User: The target is a DUF6968 domain-containing protein from Lentzea.

Target sequence: MDLGVVVAERQIEGKAPDGSSFEVVIRFGAPRPDPLSDNGDWECPHQIGDDEVAAAYGVDSLQALLLSVYAVRIKLAESGATLDWLGMPELGLTVAPALS

Starting nanobody binder, numbered sequentially along the chain: QVQLQESGGGLVQAGGSLRLSCTTSGFISSSSTISWFRQAPGEEREFVGAIFLRSGRTDYADSVKGRFTISRDNAKNTFYLQMNSLKTEDTAVYYCARTRVSGVLEVYHVWGQGTQVTVSS

Predicted starting complex, target first:
Amino acid sequence: MDLGVVVAERQIEGKAPDGSSFEVVIRFGAPRPDPLSDNGDWECPHQIGDDEVAAAYGVDSLQALLLSVYAVRIKLAESGATLDWLGMPELGLTVAPALS
Amino acid sequence: QVQLQESGGGLVQAGGSLRLSCTTSGFISSSSTISWFRQAPGEEREFVGAIFLRSGRTDYADSVKGRFTISRDNAKNTFYLQMNSLKTEDTAVYYCARTRVSGVLEVYHVWGQGTQVTVSS
């Protein structure tokens, strides 16, 4: 999957269990029509560091975007890594889908 | 395949300075981190500091903060650890490593061979 035009990014820093420091950049591609949808759905690509590009899907471009941010938030939370943004533990990825 | 080679280790008197080099072979992504670790006899490998290649920022373990500095020579794909105000407890084998982050923040290190630093009183 192609990330496409990057419309937003954030650099996050972290600590591994061995005490080493690392950085990672999360990126969001522009929401676009999903080429595999028969219903006119949208996809919003995202990428965490150099991982494989993934997408979230929505009925319009805004829902795809919000769900893509939410997907990244969940992936980072499930990683178990100690992360910060600008020295703060809050990463600023607070979105909640209405029907979660 | 990326390989790392440390150099510049040796014997130095307490209070002295020493500069270690880490020369990389092959491509290193700008999303990578170059880290320094050290290992004293009978102890586990200890994080010393890192340079983030995308941002250029550095971070250090508390035990060396203010005394050690990491820098990069972009022209030669070489990284330096400048060690000042050395203490006998800094005696260790020093390793540079390419720190990789993959698989949703799984952290791995690719290690160099190590170089001995001995600080005499």
């Amino acid at each position: 999957m192609d990330l496409g035009v990057v419309v937003a990014e954030r650099q996050i820093e972290g600590k591994a269990p061995d005490g080493s420091s690392f950085e990672v950049v999360i990126r969001f591609g522009a929401p676009r029509p999903d080429p595999l949808s028969d219903n006119g759905d949208w996809e919003c690509p995202h990428q965490i560091g150099d991982d494989e590009v993934a997408a979230a899907y929505g009925v319009d471009s805004l829902q795809a975007l919000l769900l893509s941010v939410y997907a990244v938030r969940i992936k980072l939370a499930e990683s178990g890594a100690t992360l910060d943004w600008l020295g703060m533990p809050e990463l600023g990825l607070t979105v909640a889908p209405a029907l979660s | 395949q990326v390989q790392l080679q440390e150099s510049g280790g040796g014997l130095v008197q307490a209070g002295g300075s020493l500069r270690l080099s880490c020369t990389t072979s092959g491509f290193i992504s700008s999303s990578s981190t170059i880290s320094w670790f050290r290992q004293a006899p009978g102890e586990e490998r200890e994080f010393v500091g890192a340079i983030f290649l995308r941002s250029g920022r550095t971070d250090y373990a508390d035990s060396v903060k203010g005394r050690f500095t990491i820098s990069r020579d972009n022209a030669k794909n070489t990284f330096y650890l400048q060690m000042n105000s050395l203490k006998t407890e800094d005696t260790a084998v020093y390793y540079c490593a390419r720190t990789r982050v993959s698989g949703v923040l799984e952290v791995y290190h690719v290690w160099g061979q190590g170089t001995q630093v001995t600080v005499s009183s």

Expert: All structures and binding outcomes here are computed predictions, not experimental measurements.

User: Binder His109, in the CDR3 loop, hydrogen-bonds to target Asp18. Rate His109Arg: helps, hurts, or neutral?

Expert: It hurts predicted binding, and no reliable binding pose emerges. Arginine could pair with aspartate, but it may be too long for this spot. The starting design remains the current lead.

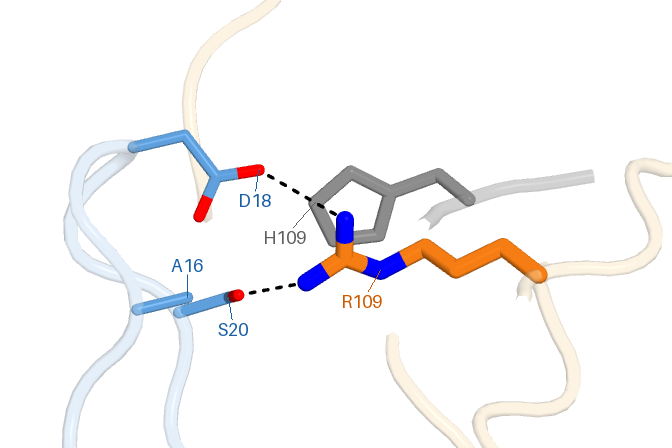
His109Arg beside target Ala16, Asp18 and Ser20, with the old side chain gray, the new one orange and target residues blue. Dashes in these pictures mark polar contacts in a single prediction; the text counts only contacts that most of the models share.

User: Binder Leu105, in CDR3, nestles among target Val24, Leu76, Ser79, Ala81 and Leu83. Is binding impaired by Leu105Val?

Expert: Yes, it is predicted to be impaired. The model cannot place this binder with confidence. Valine is also hydrophobic, but probably too short to fill this largely nonpolar pocket.

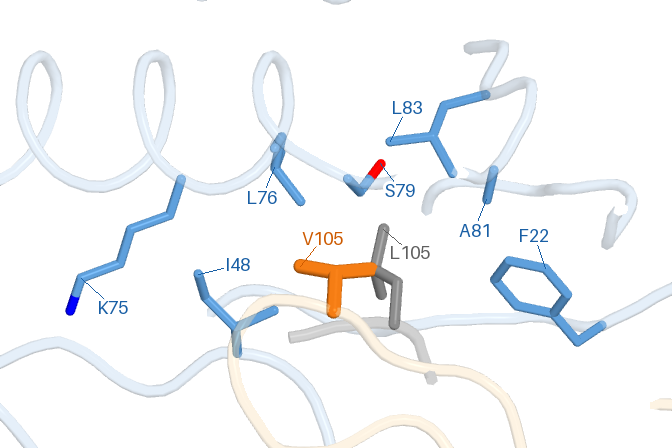
Leu105Val among target Phe22, Leu76, Ser79, Ala81 and Leu83.

User: Taking that pocket contact and the bond to target Asp18 together, rate Leu105Ser plus His109Asn as a modification.

Expert: Harmful, most likely, and the modelled pose is uncertain. Serine presumably leaves the pocket underfilled, though the effects of the two replacements cannot be separated.

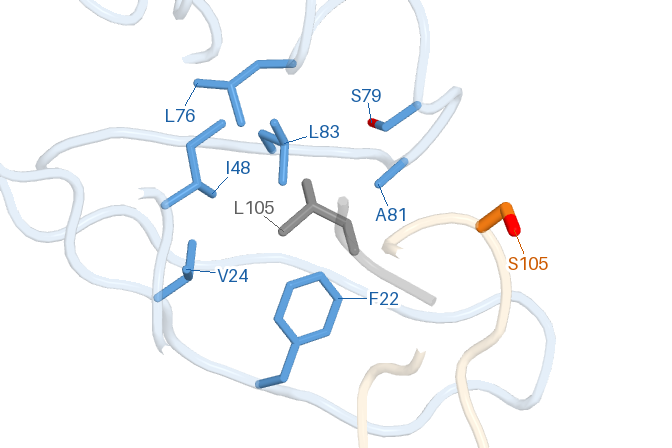
Leu105Ser, laid onto the earlier design's pose, with target Val24, Leu76, Ser79, Ala81 and Leu83.

User: Binder Phe52, in CDR2, lies against target Glu13, Ser21, Phe22 and Glu23. Does Phe52Asn help, hurt, or change little?

Expert: It hurts in the prediction, leaving no dependable pose. A small polar amide probably cannot cover the target's strands as the broad ring does.

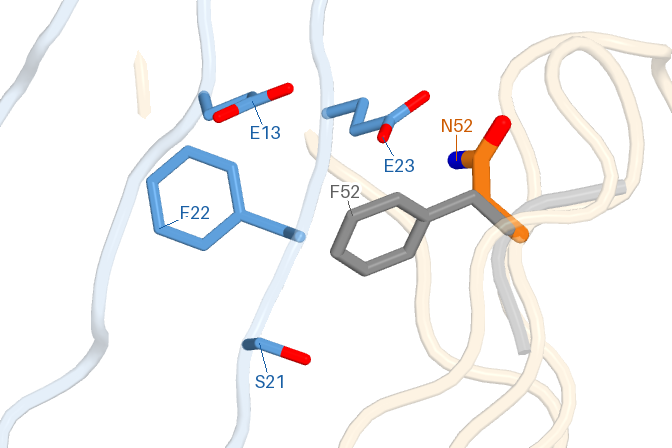
Phe52Asn with target Glu13, Ser21, Phe22 and Glu23.

User: The backbone of binder Gly103, in CDR3, hydrogen-bonds to target Asp51. Is binding impaired by Gly103Arg?

Expert: Yes, predicted binding is impaired, and the new contacts are unclear. Despite the nearby negative charge, the loop may need glycine's small size or backbone freedom.

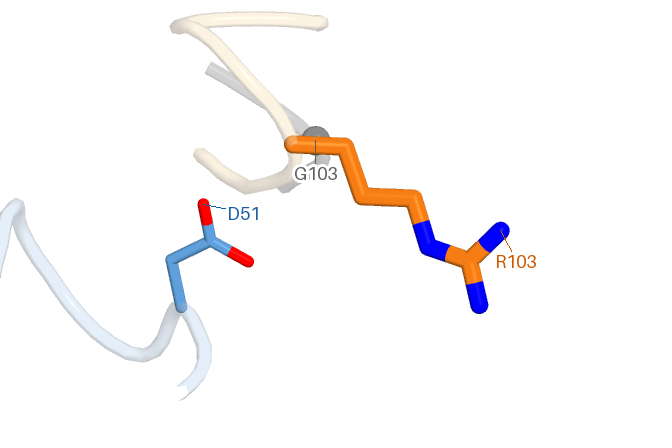
Gly103Arg near target Asp51.

User: Binder Thr33, in CDR1, only grazes target Ser21, Phe22 and Glu23. Rate Thr33Asp as a modification.

Expert: Neutral, most likely, by the model's estimate. Binder Asp33 just brushes target Glu23, which gains a salt bridge to binder Arg57. Position 33 may be too peripheral for this replacement to matter, and the current lead stays.

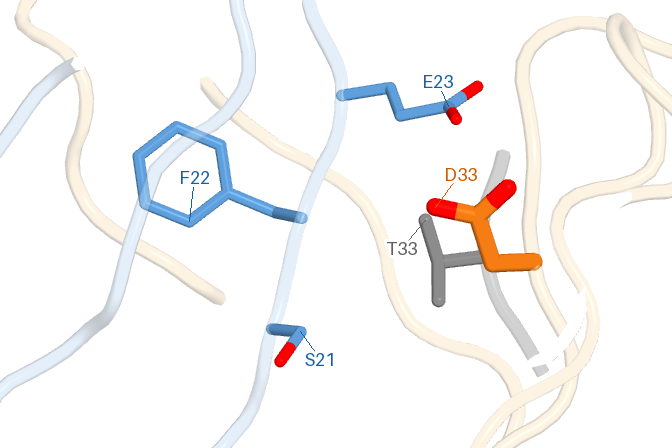
Thr33Asp beside target Ser21, Phe22 and Glu23.

User: Binder Arg54, in CDR2, forms a salt bridge with target Glu9, hydrogen-bonds to Gln11 and touches Val25, close to the target's Arg27. Rate Arg54Phe: helps, hurts, or neutral?

Expert: It helps predicted binding, and this design becomes the current lead. The ring rests on target Glu9, Gln11 and Val25. Target Glu23 gains hydrogen bonds with binder Thr33 and the backbones of binder Leu53 and Phe54, while binder Phe47 reaches target Ser21. Removing the repulsion from target Arg27 and laying a flat ring on the strands probably outweighs the lost salt bridge.

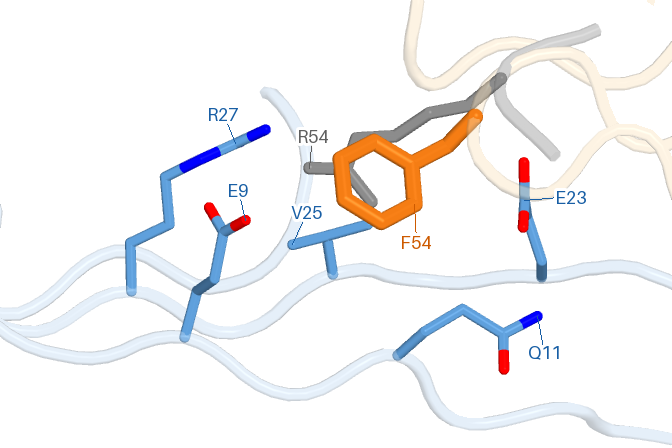
Arg54Phe with target Glu9, Gln11, Glu23, Val25 and Arg27.

User: Binder Arg57, also in CDR2, makes a salt bridge with target Glu13. With Phe54 carried forward, is binding impaired by Arg57Gly?

Expert: Yes, severely, according to the model, which finds no convincing pose. Glycine removes the charge pairing and may also loosen the loop.

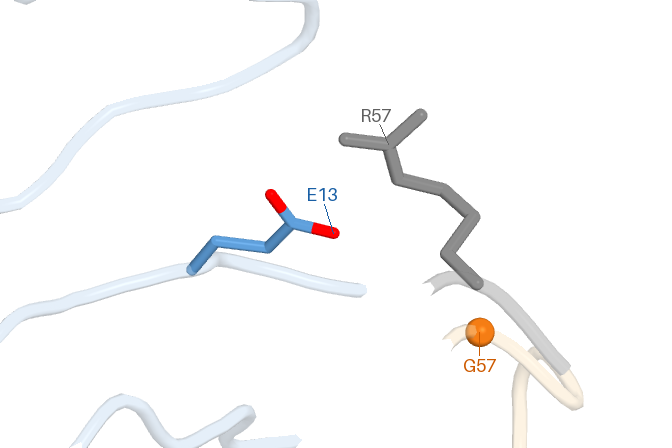
Arg57Gly near target Glu13.

User: Binder Ser55, in CDR2, touches target Gln11 and hydrogen-bonds to target Glu23 through both backbone and side chain. Rate Ser55His as a modification.

Expert: Most likely harmful to predicted binding. Histidine still touches target Gln11 but loses the bonds to Glu23, suggesting that a small hydroxyl fits where a ring is too bulky.

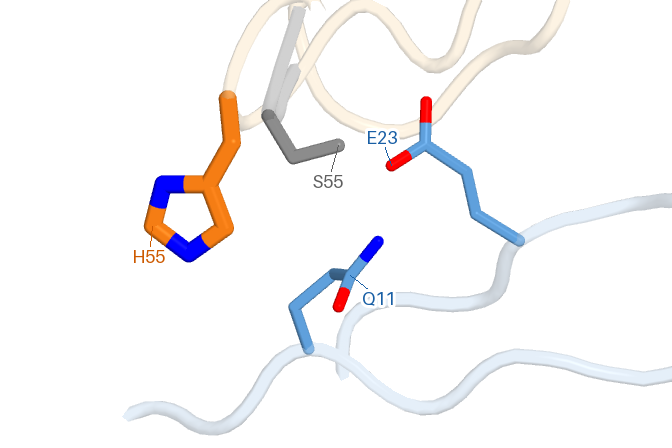
Ser55His beside target Gln11 and Glu23.

User: Binder Val107, in CDR3, sits against target Ala16 and Phe22. Is Val107Trp helpful, harmful, or neutral?

Expert: Neutral, as modelled. Tryptophan keeps target Ala16 and trades Phe22 for Pro17 and Asp18, apparently an even exchange. It is not carried forward.

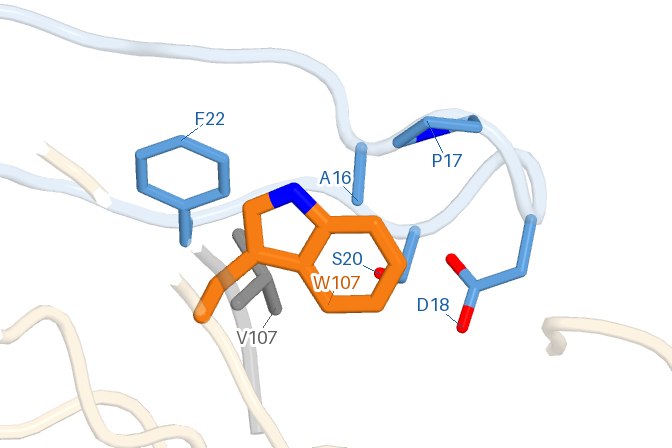
Val107Trp with target Ala16, Pro17, Asp18 and Phe22.

User: At that same contact with target Ala16 and Phe22, is binding impaired by Val107Ile?

Expert: No, predicted binding is preserved. Isoleucine touches the same residues, so its extra carbon seems to add little. The current lead keeps valine.

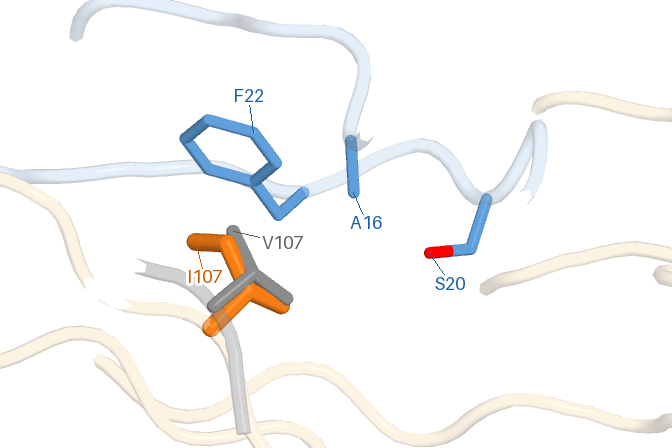
Val107Ile with target Ala16, Ser20 and Phe22.

User: Binder Phe54 covers target Glu9, Gln11 and Val25, with a backbone bond to Glu23. Rate Phe54Leu as a modification.

Expert: Harmful, the prediction suggests. Leucine keeps the backbone bond and target Gln11 but loses Glu9 and Val25, and binder Ser55 slips off target Gln11. The ring's breadth seems to matter beyond hydrophobicity alone.

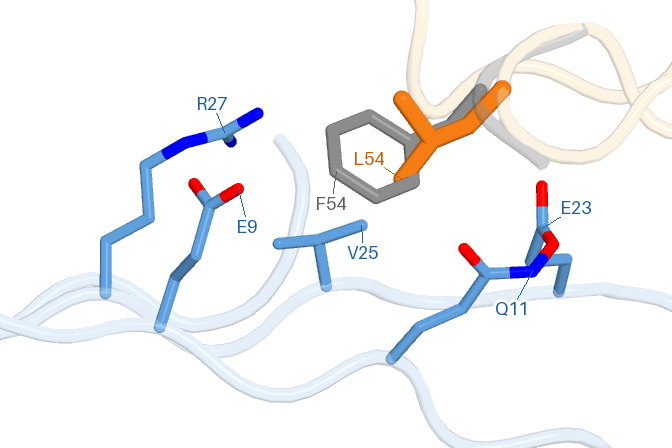
Phe54Leu with target Glu9, Gln11, Glu23 and Val25.

User: Binder Leu53, in CDR2, bonds to target Glu23 through its backbone. Rate Leu53Tyr: helps, hurts, or neutral?

Expert: It hurts computed binding. The backbone bond survives, binder Ser30 gains a hydrogen bond to target Arg27, and binder Ser31 meets target Gly49. These contacts do not explain the decline.

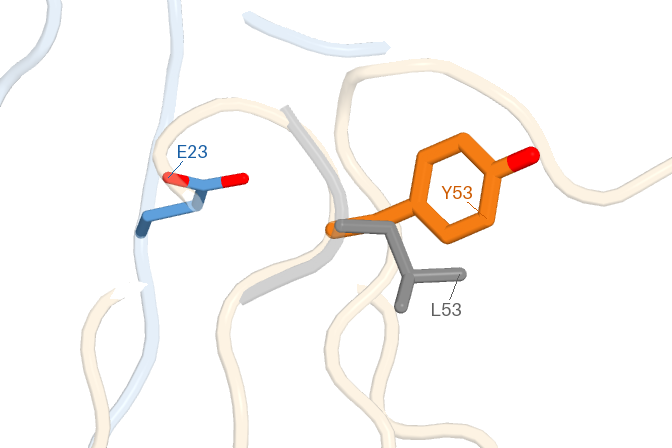
Leu53Tyr near target Glu23.

User: Binder Ser29, in CDR1, hardly reaches target Asp50. Is binding impaired by Ser29Lys?

Expert: Not at all; it is predicted to be enhanced, and Lys29 joins Phe54 in the current lead. Lysine forms a salt bridge with target Asp50, and binder Val104 now meets target Lys75. Binder Thr33 loses its bond to target Glu23, and binder Phe54 its contact with target Glu9. The gain probably comes from a long, positive side chain reaching the acidic loop.

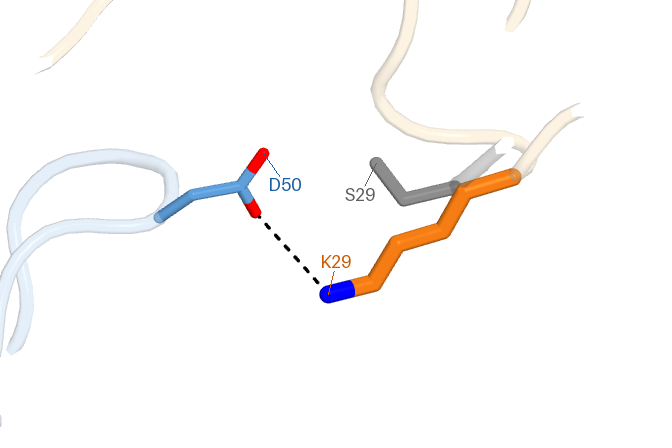
Ser29Lys near target Asp50.

User: The backbones of binder Leu53 and Gly103 bond to target Glu23 and Asp51, respectively. Rate Leu53Ile plus Gly103Arg as a modification.

Expert: Very harmful, most likely, with no trustworthy pose predicted. Gly103Arg is unfavorable alone and plausibly contributes, but the share of Leu53Ile is unknown.

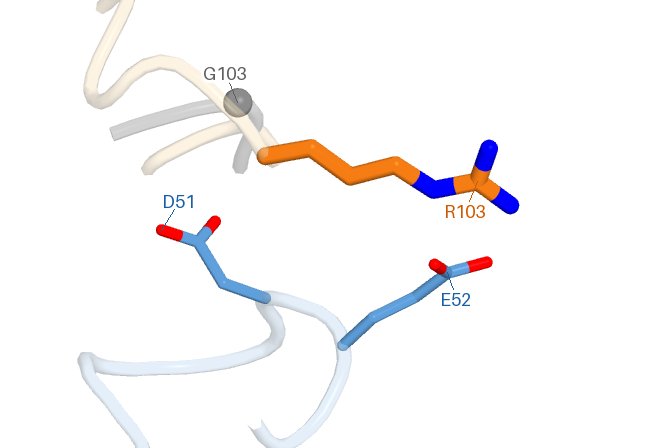
Gly103Arg beside target Asp51 and Glu52.

User: Binder Thr33 skims target Ser21, Phe22 and Glu23, while binder Arg57 lies along target Glu13 in a salt bridge. Does Thr33Val with Arg57Ser help, hurt, or change little?

Expert: It hurts predicted binding greatly, and the binder's placement is unresolved. Losing the salt bridge is a plausible cause, as with Arg57Gly, though the valine may contribute.

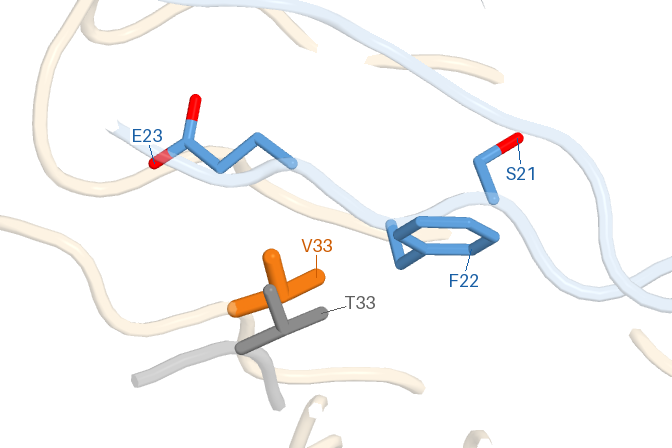
Thr33Val beside target Ser21, Phe22 and Glu23.

User: Binder Ser31, in CDR1, hydrogen-bonds to target Asp50, and binder Phe54 contacts target Gln11, Val25 and Glu23. Is binding impaired by Ser31Lys plus Phe54Asp?

Expert: Yes, the predicted loss is large, and the model settles on no clear pose. Aspartate removes the ring and may be repelled by target Glu9 and Glu23, but the lysine could also be at fault.

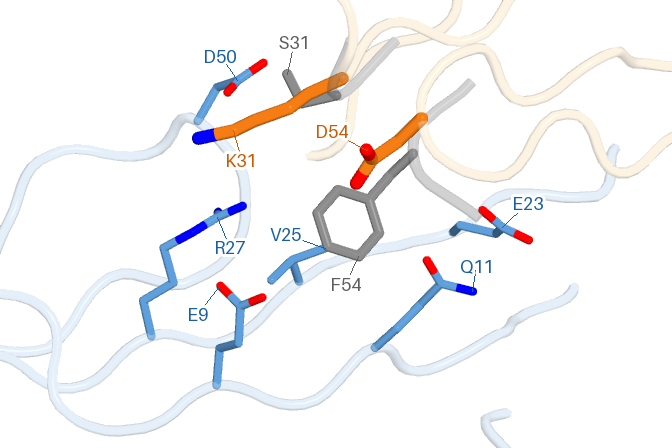
Phe54Asp and Ser31Lys with target Glu9, Gln11, Glu23, Val25, Arg27 and Asp50.

User: Binder Phe54 has those same contacts, and binder His109 still bonds to target Asp18. Rate Phe54Tyr plus His109Phe as a modification.

Expert: Harmful, going by the prediction. Tyrosine keeps the ring's contacts and adds a hydrogen bond to target Glu9, and binder Thr33 regains its bond to target Glu23. However, binder Phe109 only grazes target Asp18 and Ser20, binder Phe37 leaves target Asp18, and binder Ser31 loses its bond to target Asp50. Losing the histidine may be the main cost, though neither replacement is tested alone.

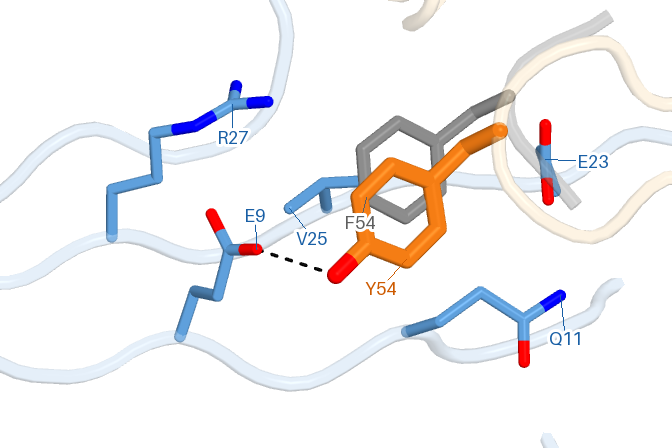
Phe54Tyr with target Glu9, Gln11, Glu23 and Val25.

User: Binder Thr33 lightly touches target Ser21, Phe22 and Glu23, and binder Glu106, in CDR3, has no consistent target contact. Rate Thr33Ser plus Glu106Arg: helps, hurts, or neutral?

Expert: The pair helps predicted binding, and both enter the current lead. Serine just brushes target Glu23 and arginine finds no lasting partner, so the contacts do not explain the gain. A more positive binder may suit this acidic surface, but neither replacement can be credited alone.

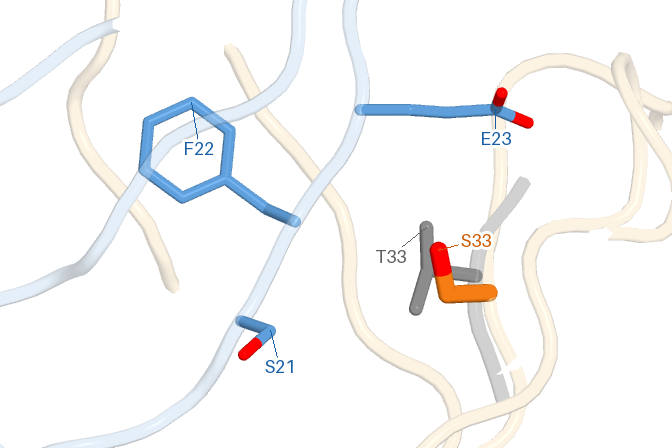
Thr33Ser beside target Ser21, Phe22 and Glu23.

User: Which design ranks best overall?

Expert: The one carrying Ser29Lys, Thr33Ser, Arg54Phe and Glu106Arg. Its predicted binding is far better than the starting design's, and its interface is modelled with confidence.

Its sequence: QVQLQESGGGLVQAGGSLRLSCTTSGFIKSSSSISWFRQAPGEEREFVGAIFLFSGRTDYADSVKGRFTISRDNAKNTFYLQMNSLKTEDTAVYYCARTRVSGVLRVYHVWGQGTQVTVSS

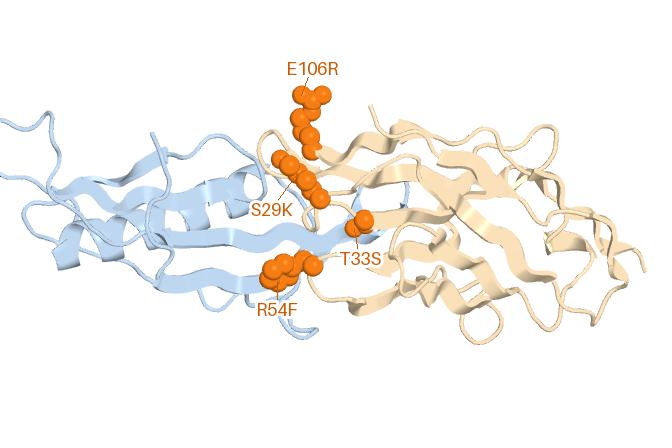
The whole final complex, with the target pale blue, the binder pale orange and side chains that differ from the start as orange spheres.

User: What does this target want from a binder?

Expert: Along the target's strands, the predictions favor aromatic rings at binder positions 52 and 54, a small hydroxyl at 55 for target Glu23, and arginine at 57 for target Glu13. In CDR3, they favor glycine at 103, leucine at 105 to fill the nonpolar pocket, and histidine at 109 for target Asp18, while 107 accepts hydrophobic side chains of several sizes. Lysine at binder position 29 suits target Asp50, and binder Ser33 and Arg106 are favored as a pair.

The binder's framework residues Phe37 and Phe47 also rest on the target around Ser20, and binder Asp59 pairs with target Lys15, though no design tests these positions.

The predictions disfavor shrinking binder residues 52, 54, 57 or 105, adding bulk at 53, 55 or 103, and placing arginine at 54 or 109. Even on this acidic target, positive charge appears useful only where it has room and no like charge beside it.